User: How does a small helical binder grip a surface where a few nonpolar side chains lie among charges of both signs? The site is a mostly helical patch on the heme-degrading monooxygenase HmoA from Gammaproteobacteria.

The target sequence is: MYVVIFRARIAQLDSRYSALATELRDRALNQFGCREFVALTEGQDEVALSYWDSEADILAWKRDSEHLSAQRLGRQAWYQHYSVEVAQIHRRYRSDAADAGDRGSSGLPGQSGSSPLG

The starting minibinder, 81 residues long, is: SLRKILKSRAEVDEIIQNIIQFLESLWKKAKAMGEAGEQMQRETLAAMIKLEDTMDIIMAEFAKLEAAAEAKRKATGGSDD

A model of the two together, with the target as the first chain:
Amino acid sequence: MYVVIFRARIAQLDSRYSALATELRDRALNQFGCREFVALTEGQDEVALSYWDSEADILAWKRDSEHLSAQRLGRQAWYQHYSVEVAQIHRRYRSDAADAGDRGSSGLPGQSGSSPLG
Amino acid sequence: SLRKILKSRAEVDEIIQNIIQFLESLWKKAKAMGEAGEQMQRETLAAMIKLEDTMDIIMAEFAKLEAAAEAKRKATGGSDD
Repeated sequence: MYVVIFRARIAQLDSRYSALATELRDRALNQFGCREFVALTEGQDEVALSYWDSEADILAWKRDSEHLSAQRLGRQAWYQHYSVEVAQIHRRYRSDAADAGDRGSSGLPGQSGSSPLG
Repeated sequence: SLRKILKSRAEVDEIIQNIIQFLESLWKKAKAMGEAGEQMQRETLAAMIKLEDTMDIIMAEFAKLEAAAEAKRKATGGSDD
């Protein structure tokens, strides 16, 4: 499982950028094999996390996104700055009530010491 | 000048995109071979990713040059070299 971590400051936040961002997310989920897509925007700052099984799919989506962005927004600089990181996830935990019921005794063996909230 | 920078960027973009498209065609052929093509799939994908990363670096450098040229153009009343 891979996660793509996108962080950016948007130079020109308008309805054209917002519509493109929505379409890129929908294409990832519906056409390119993205498993989960989480995006948060506060003012002009954006963080997007996307989850993938295949680096080939990430690359295909990245290239599709670049072409669509050029068609819709042109060569205009939409970000003051951004970063992208691709990481491989080797451990994952979820707080799912249905999942917790099925695996209550097999949760986090070896968890020890002080409270994680402590 | 800004015009020359933008022309060079477009030329580099076209060349790299053509190479990536060629690699993608090879990757698809290797994928269609199934298990016999798995090593070629991995190698062509790795090459495509590396080339895409290189393109990002090159385009970031063009963006810096474009920003510097635009700032200079505004300072000199819009003259473009």

Model: In general, it has to cover nonpolar surface without leaving charged groups stripped of water and unpaired. Every structure and outcome here is computed, and none comes from measurement.

User: True or false: threonine in place of the binder's Leu45 would favor binding, relative to the parent sequence, meaning the best design so far.

Model: False; it is predicted to disfavor binding. Leu45, on the binder's second helix, rests against target Ala56. Threonine is shorter and more polar, so it probably covers that methyl group less well. The mutant cannot be placed reliably on the target, which leaves its contacts unknown.

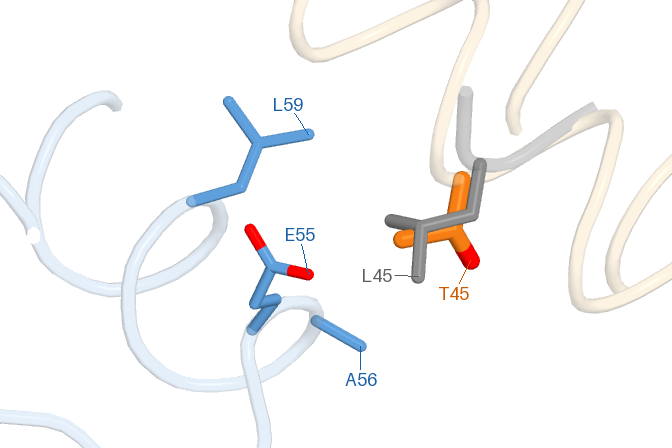
Threonine in place of Leu45, overlaid on the parent's pose near target Glu55, Ala56 and Leu59, with the old side chain gray, the new one orange and target residues blue. In every panel, a dashed line is a polar contact in that particular model; only those that persist from model to model count as bonds in the text.

User: How does the mutant with serine in place of Ile20 stack up against the parent sequence?

Model: Behind it in predicted binding. Ile20, on the first helix, lies against target Arg63, and with serine no clear binding arrangement emerges. Arginine has a hydrocarbon stem beneath its charged tip, and this parent may depend on isoleucine to cover it.

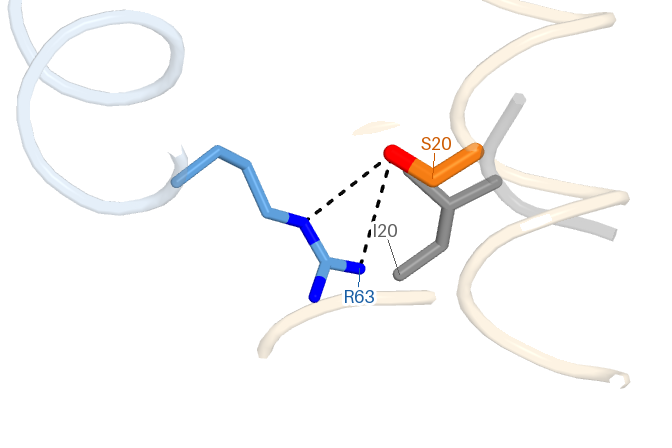
Serine in place of Ile20, beside target Arg63.

User: Glutamate in place of Gln39: keep or toss?

Model: Either; computed binding is about the same. Neither side chain makes lasting contact with the target from this second-helix position, which may be why the added charge matters little. Gln39 stays.

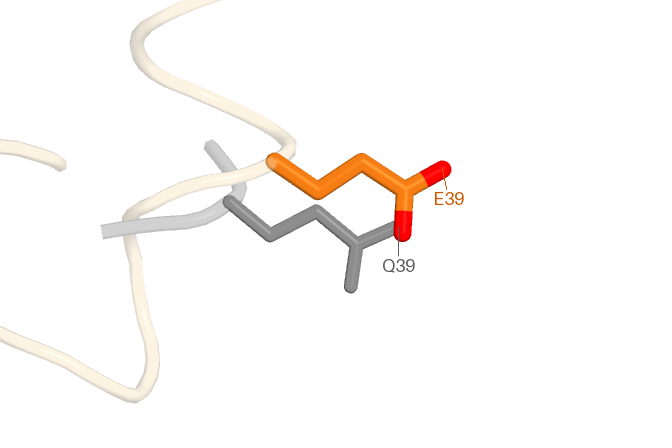
Glutamate in place of Gln39, with no target residue near enough to draw.

User: True or false: glutamine in place of Leu6, with tyrosine in place of Glu52, would favor binding.

Model: False; the pair is expected to weaken it. Leu6, on the first helix, has no regular partner in the parent. Glu52, on the second, touches target Leu59 and forms salt bridges with target Lys62 and Arg63. Neutral tyrosine cannot form those bridges, a plausible cause, but the mutant's placement is uncertain and two things change at once.

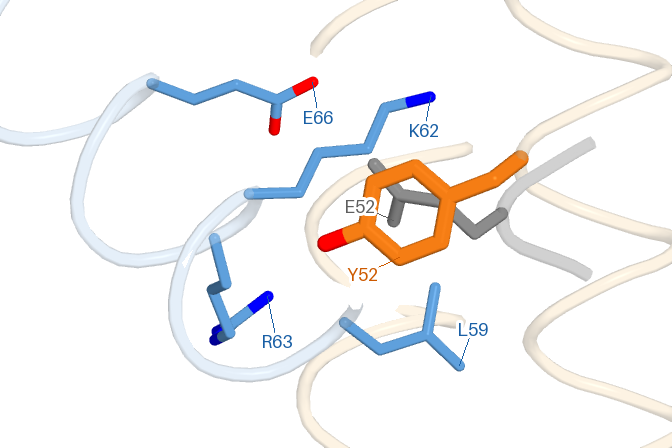
Tyrosine in place of Glu52, near target Leu59, Lys62, Arg63 and Glu66.

User: How does valine in place of Met48 compare with the parent sequence?

Model: It trails in modelled binding. Met48 extends from the second helix to target Leu59. Valine is also nonpolar but may be too short to span that gap, and the mutant finds no well-defined position on the target.

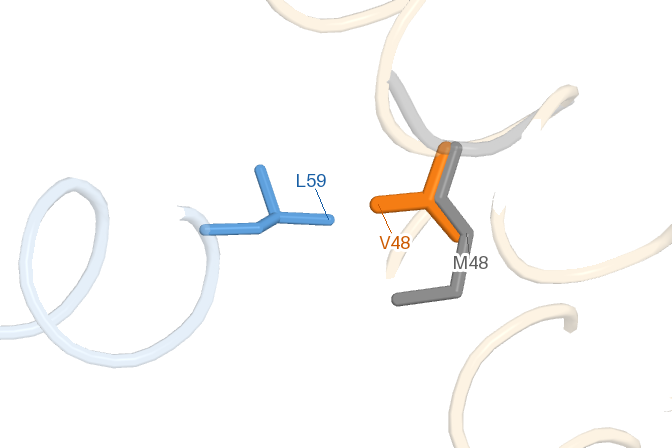
Valine in place of Met48, overlaid on the parent's pose beside target Leu59.

User: Valine in place of Thr44: keep or toss?

Model: Toss; predicted binding worsens. Thr44, on the second helix, has no persistent contact with the target, yet exchanging its hydroxyl for a methyl leaves the complex poorly defined. The contacts do not explain this result.

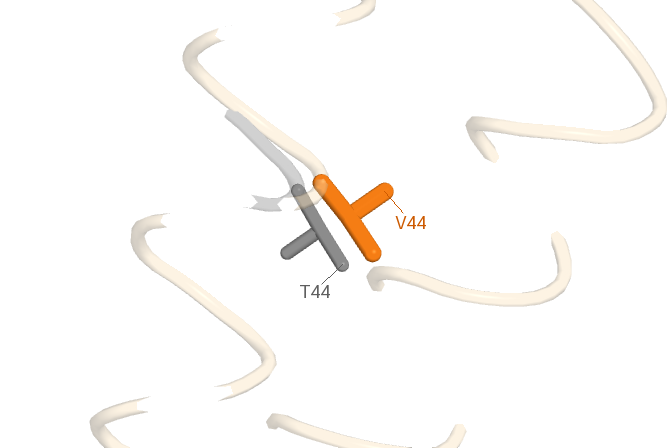
Valine in place of Thr44, with no target residue within drawing range.

User: True or false: phenylalanine in place of Ile49, with isoleucine in place of the binder's Glu66, would favor binding.

Model: False; the prediction is weaker binding. Both sit on the second helix, where Ile49 touches target Glu55 and binder Glu66 has no consistent partner. An aromatic ring may fit poorly in isoleucine's space, but the mutant gives no trustworthy structure to check, and neither replacement is isolated.

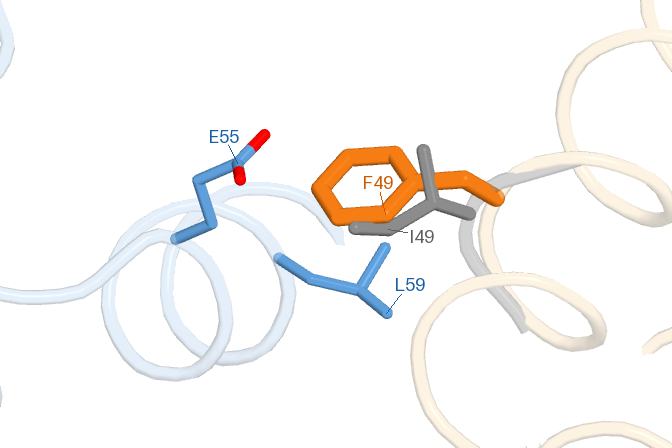
Phenylalanine in place of Ile49, near target Glu55 and Leu59.

User: How does aspartate in place of Arg9, with tyrosine in place of Met48, stack up?

Model: Behind the parent sequence in computed binding. Arg9, on the first helix, sits near target Arg75, so aspartate could in principle relieve a repulsion. Even so, the mutant has no settled orientation. Perhaps tyrosine's rigid ring cannot adapt to target Leu59 as flexible methionine does, though either replacement could be responsible.

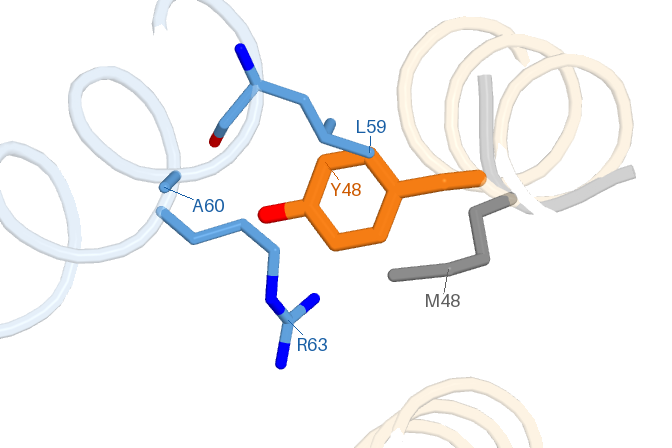
Tyrosine in place of Met48, overlaid on the parent's pose near target Leu59, Ala60 and Arg63.

User: Alanine in place of Glu52: keep or toss?

Model: Toss; binding is predicted to worsen, and the binder's position becomes uncertain. Alanine removes the carboxylate that pairs with target Lys62 and Arg63, along with most of the side chain touching target Leu59. It also removes a like charge near target Glu66, but that relief apparently falls short. This fits the earlier mutant carrying tyrosine here.

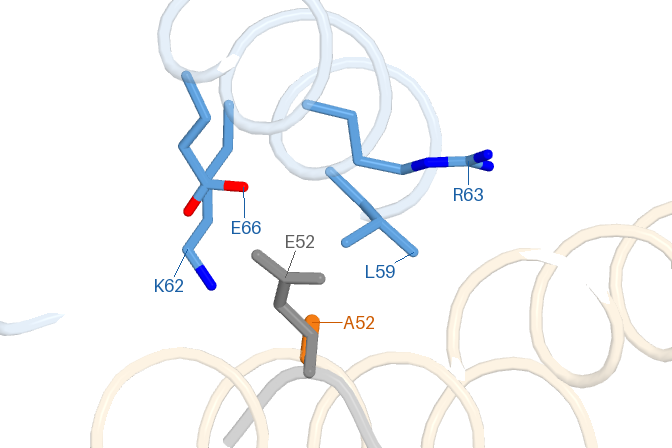
Alanine in place of Glu52, near target Leu59, Lys62, Arg63 and Glu66.

User: True or false: serine in place of Gln17 would favor binding.

Model: False; modelled binding declines. Gln17, on the first helix, hydrogen-bonds to target Arg63. Serine can form hydrogen bonds too, but probably lacks the reach. No dependable arrangement of the mutant is available to confirm that.

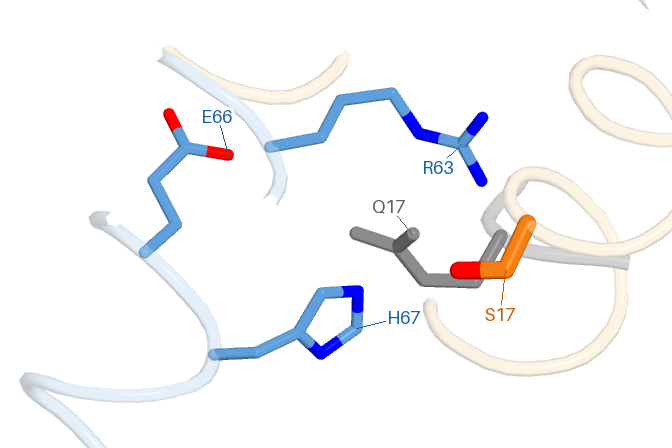
Serine in place of Gln17, near target Arg63, Glu66 and His67.

User: Where does methionine in place of Leu45, with alanine in place of Asp56, stand against the parent sequence?

Model: Below it in predicted binding, with the complex unresolved. Methionine keeps a nonpolar group available for target Ala56, although its shape differs. Alanine gives up the salt bridge from binder Asp56, on the second helix, to target Lys62, while removing a like charge near target Glu66. Either the new shape or the lost bridge could be the cost.

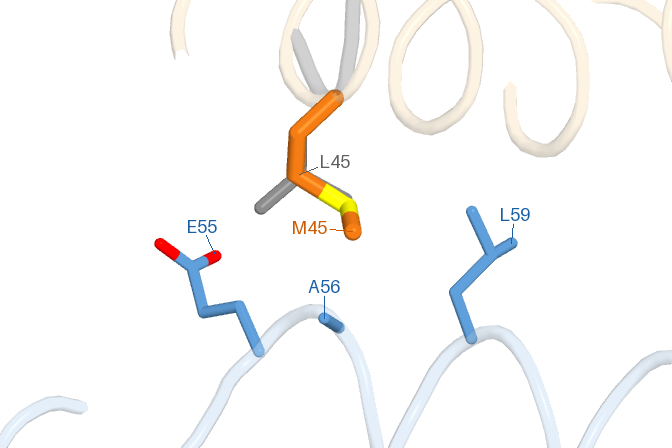
Methionine in place of Leu45, overlaid on the parent's pose near target Glu55, Ala56 and Leu59.

User: Alanine in place of Gln17, with glutamine in place of Asp56: keep or toss?

Model: Toss; expected binding worsens. Alanine cannot make Gln17's hydrogen bond to target Arg63, and glutamine lacks Asp56's charge for target Lys62. Losing both polar links may be why the mutant has no clear seat on the target, but their shares cannot be separated.

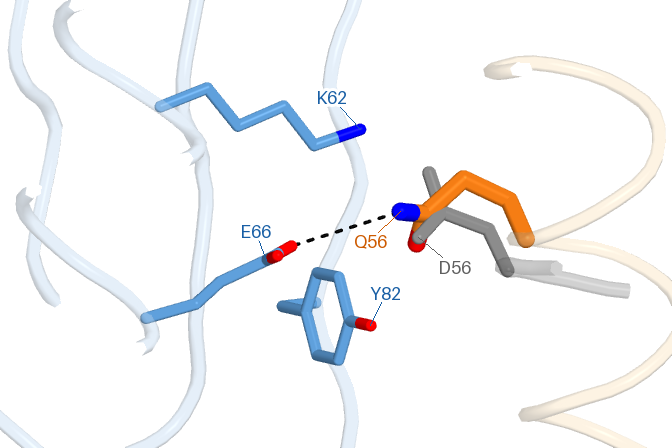
Glutamine in place of Asp56, near target Lys62, Glu66 and Tyr82.

User: True or false: valine in place of Ile20 would favor binding.

Model: False; it is computed to disfavor binding. Valine is just one carbon smaller, yet the mutant's placement is unreliable. As with serine, the suggestion is that this parent needs isoleucine's full reach toward target Arg63. The parent sequence is still the starting one.

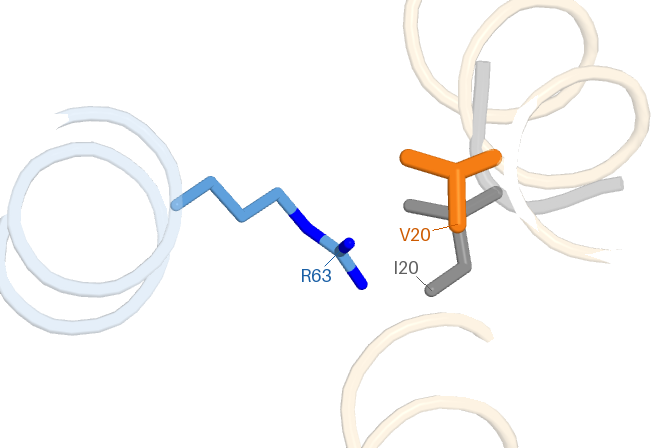
Valine in place of Ile20, beside target Arg63.

User: How does tyrosine in place of Glu24 stack up?

Model: Far ahead in predicted binding, and this mutant becomes the parent sequence. Glu24, on the first helix, has no stable target contact. Tyrosine nestles against target Phe32, Ala56, Asp57 and Ala60 and hydrogen-bonds to Asp57. Its chemistry seems well matched: the ring covers nonpolar surface, while the hydroxyl can partner an acid that glutamate would tend to repel.

The binder also shifts. Its Asp13 gains a salt bridge to target Arg63 and a hydrogen bond to target His67, and its Gln17 trades the hydrogen bond to Arg63 for contact with His67. Binder Ile49 leaves target Glu55, and binder Glu52 fits less closely against target Lys62. Part of the gain may come from this rearrangement.

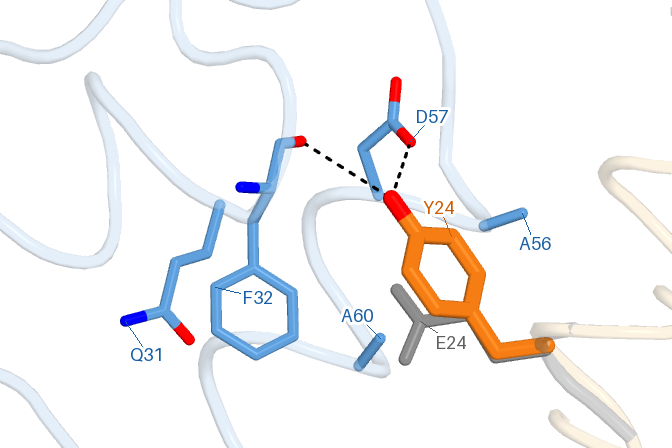
Tyrosine in place of Glu24, with the old binder overlaid on the new pose, near target Gln31, Phe32, Ala56, Asp57 and Ala60.

User: Glutamate in place of Leu45, with lysine in place of the binder's Glu66: keep or toss?

Model: Toss; modelled binding is worse than for the Tyr24 parent. There, Leu45 lies against target Glu55 and Ala56, and binder Glu66 touches target Arg75. The new glutamate still meets Ala56 and hydrogen-bonds to the backbone of Glu55 and Ala56, but brings its negative charge close to that of Glu55. The lysine holds no contact.

Elsewhere, binder Trp27 gains contact with target Asp57, and binder Glu52 settles against target Lys62 and away from target Glu66. The new repulsion, the lost Arg75 contact or both may outweigh these gains.

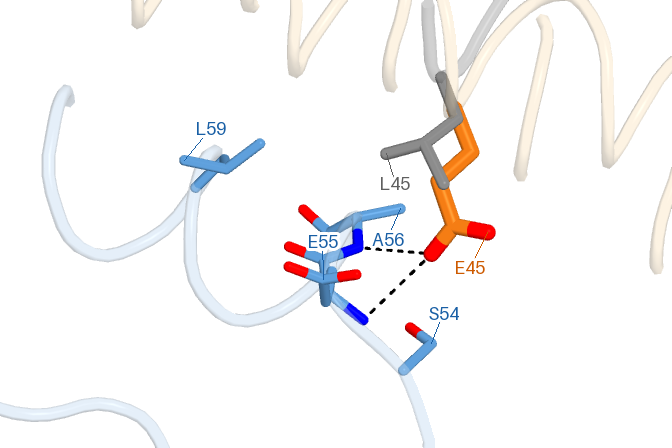
Glutamate in place of Leu45, near target Ser54, Glu55, Ala56 and Leu59.

User: True or false: glutamine in place of Asp13 would favor binding.

Model: False; predicted binding is far worse, so Asp13 stays. From the first helix, it forms a salt bridge with target Arg63 and both touches and hydrogen-bonds to target His67. Glutamine maintains none of this. Binder Glu14 picks up a hydrogen bond to His67, apparently a poor substitute for one short acid engaging both residues.

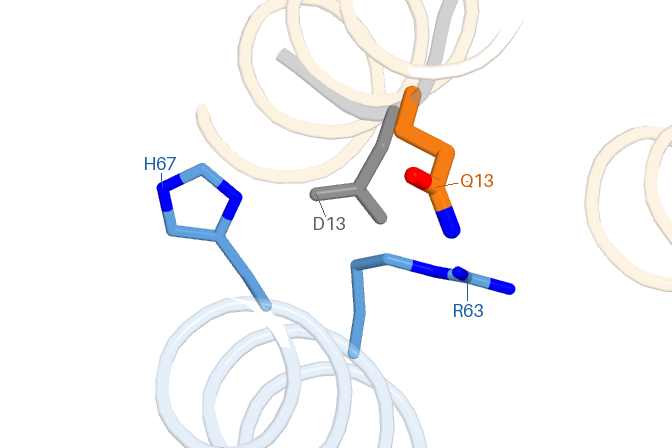
Glutamine in place of Asp13, near target Arg63 and His67.

User: How does phenylalanine in place of Gln17, with serine in place of Ile20, compare with the parent sequence?

Model: Ahead of it in predicted binding, and both replacements carry forward. Gln17 touches target Arg63 and His67, whereas phenylalanine lies against target Asp64 and His67, plausibly offering the histidine a broader surface. Serine still touches Arg63, as isoleucine does.

Serine alone is unfavorable in the starting sequence, so its effect may depend on the shifted pose, or phenylalanine may make up for a continuing cost. Neither replacement can be credited separately.

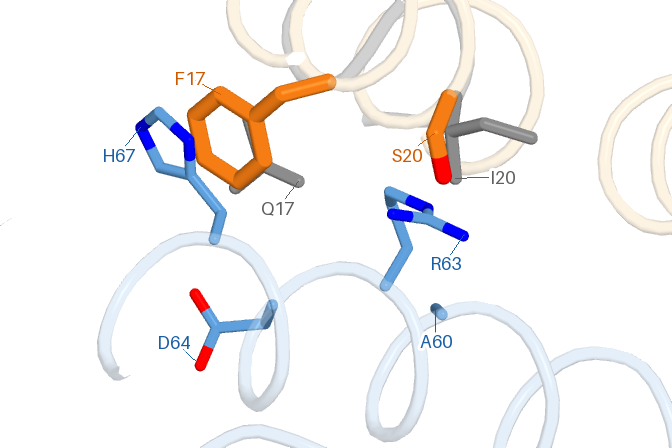
Phenylalanine in place of Gln17 and serine in place of Ile20, near target Ala60, Arg63, Asp64 and His67.

User: Which design is best overall?

Model: The one carrying Phe17, Ser20 and Tyr24. Its predicted binding is far better than that of the start, and its interface is modelled with confidence.

Its sequence is: SLRKILKSRAEVDEIIFNISQFLYSLWKKAKAMGEAGEQMQRETLAAMIKLEDTMDIIMAEFAKLEAAAEAKRKATGGSDD

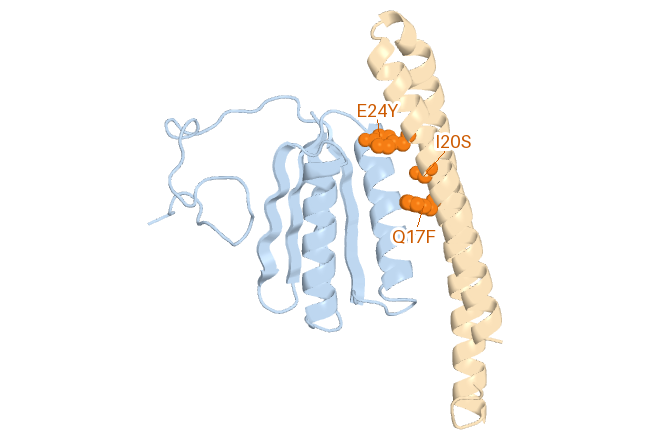
The whole final complex, with the target pale blue, the binder pale orange and side chains that differ from the start as orange spheres.

User: What does this target want from a binder?

Model: The predictions favor two helices that cover the nonpolar patch around target Ala56, Leu59 and Ala60 and bring acids to target Lys62 and Arg63. The strongest evidence is for binder Tyr24, whose ring covers the patch while it hydrogen-bonds to target Asp57, and binder Asp13, which links target Arg63 and His67. Binder Glu52 pairs with both basic residues. Binder Asp56 adds a bridge to Lys62, though its value is never isolated.

On the binder's second helix, the predictions favor sizable nonpolar side chains at Leu45 and Met48 and, less certainly, Ile49. On the first, they favor Phe17 and Ser20 as a pair alongside Tyr24. Binder Leu6, Arg9, Ile16, Trp27 and Met55 complete the interface, with their individual contributions untested.

They disfavor neutralizing binder Asp13 or Glu52, shortening Leu45 or Met48, and possibly setting an acid beside target Glu55. Smaller side chains at binder positions 17 and 20 are also disfavored in the starting sequence, but position 20 suggests judging each replacement together with its neighbors and the pose they adopt.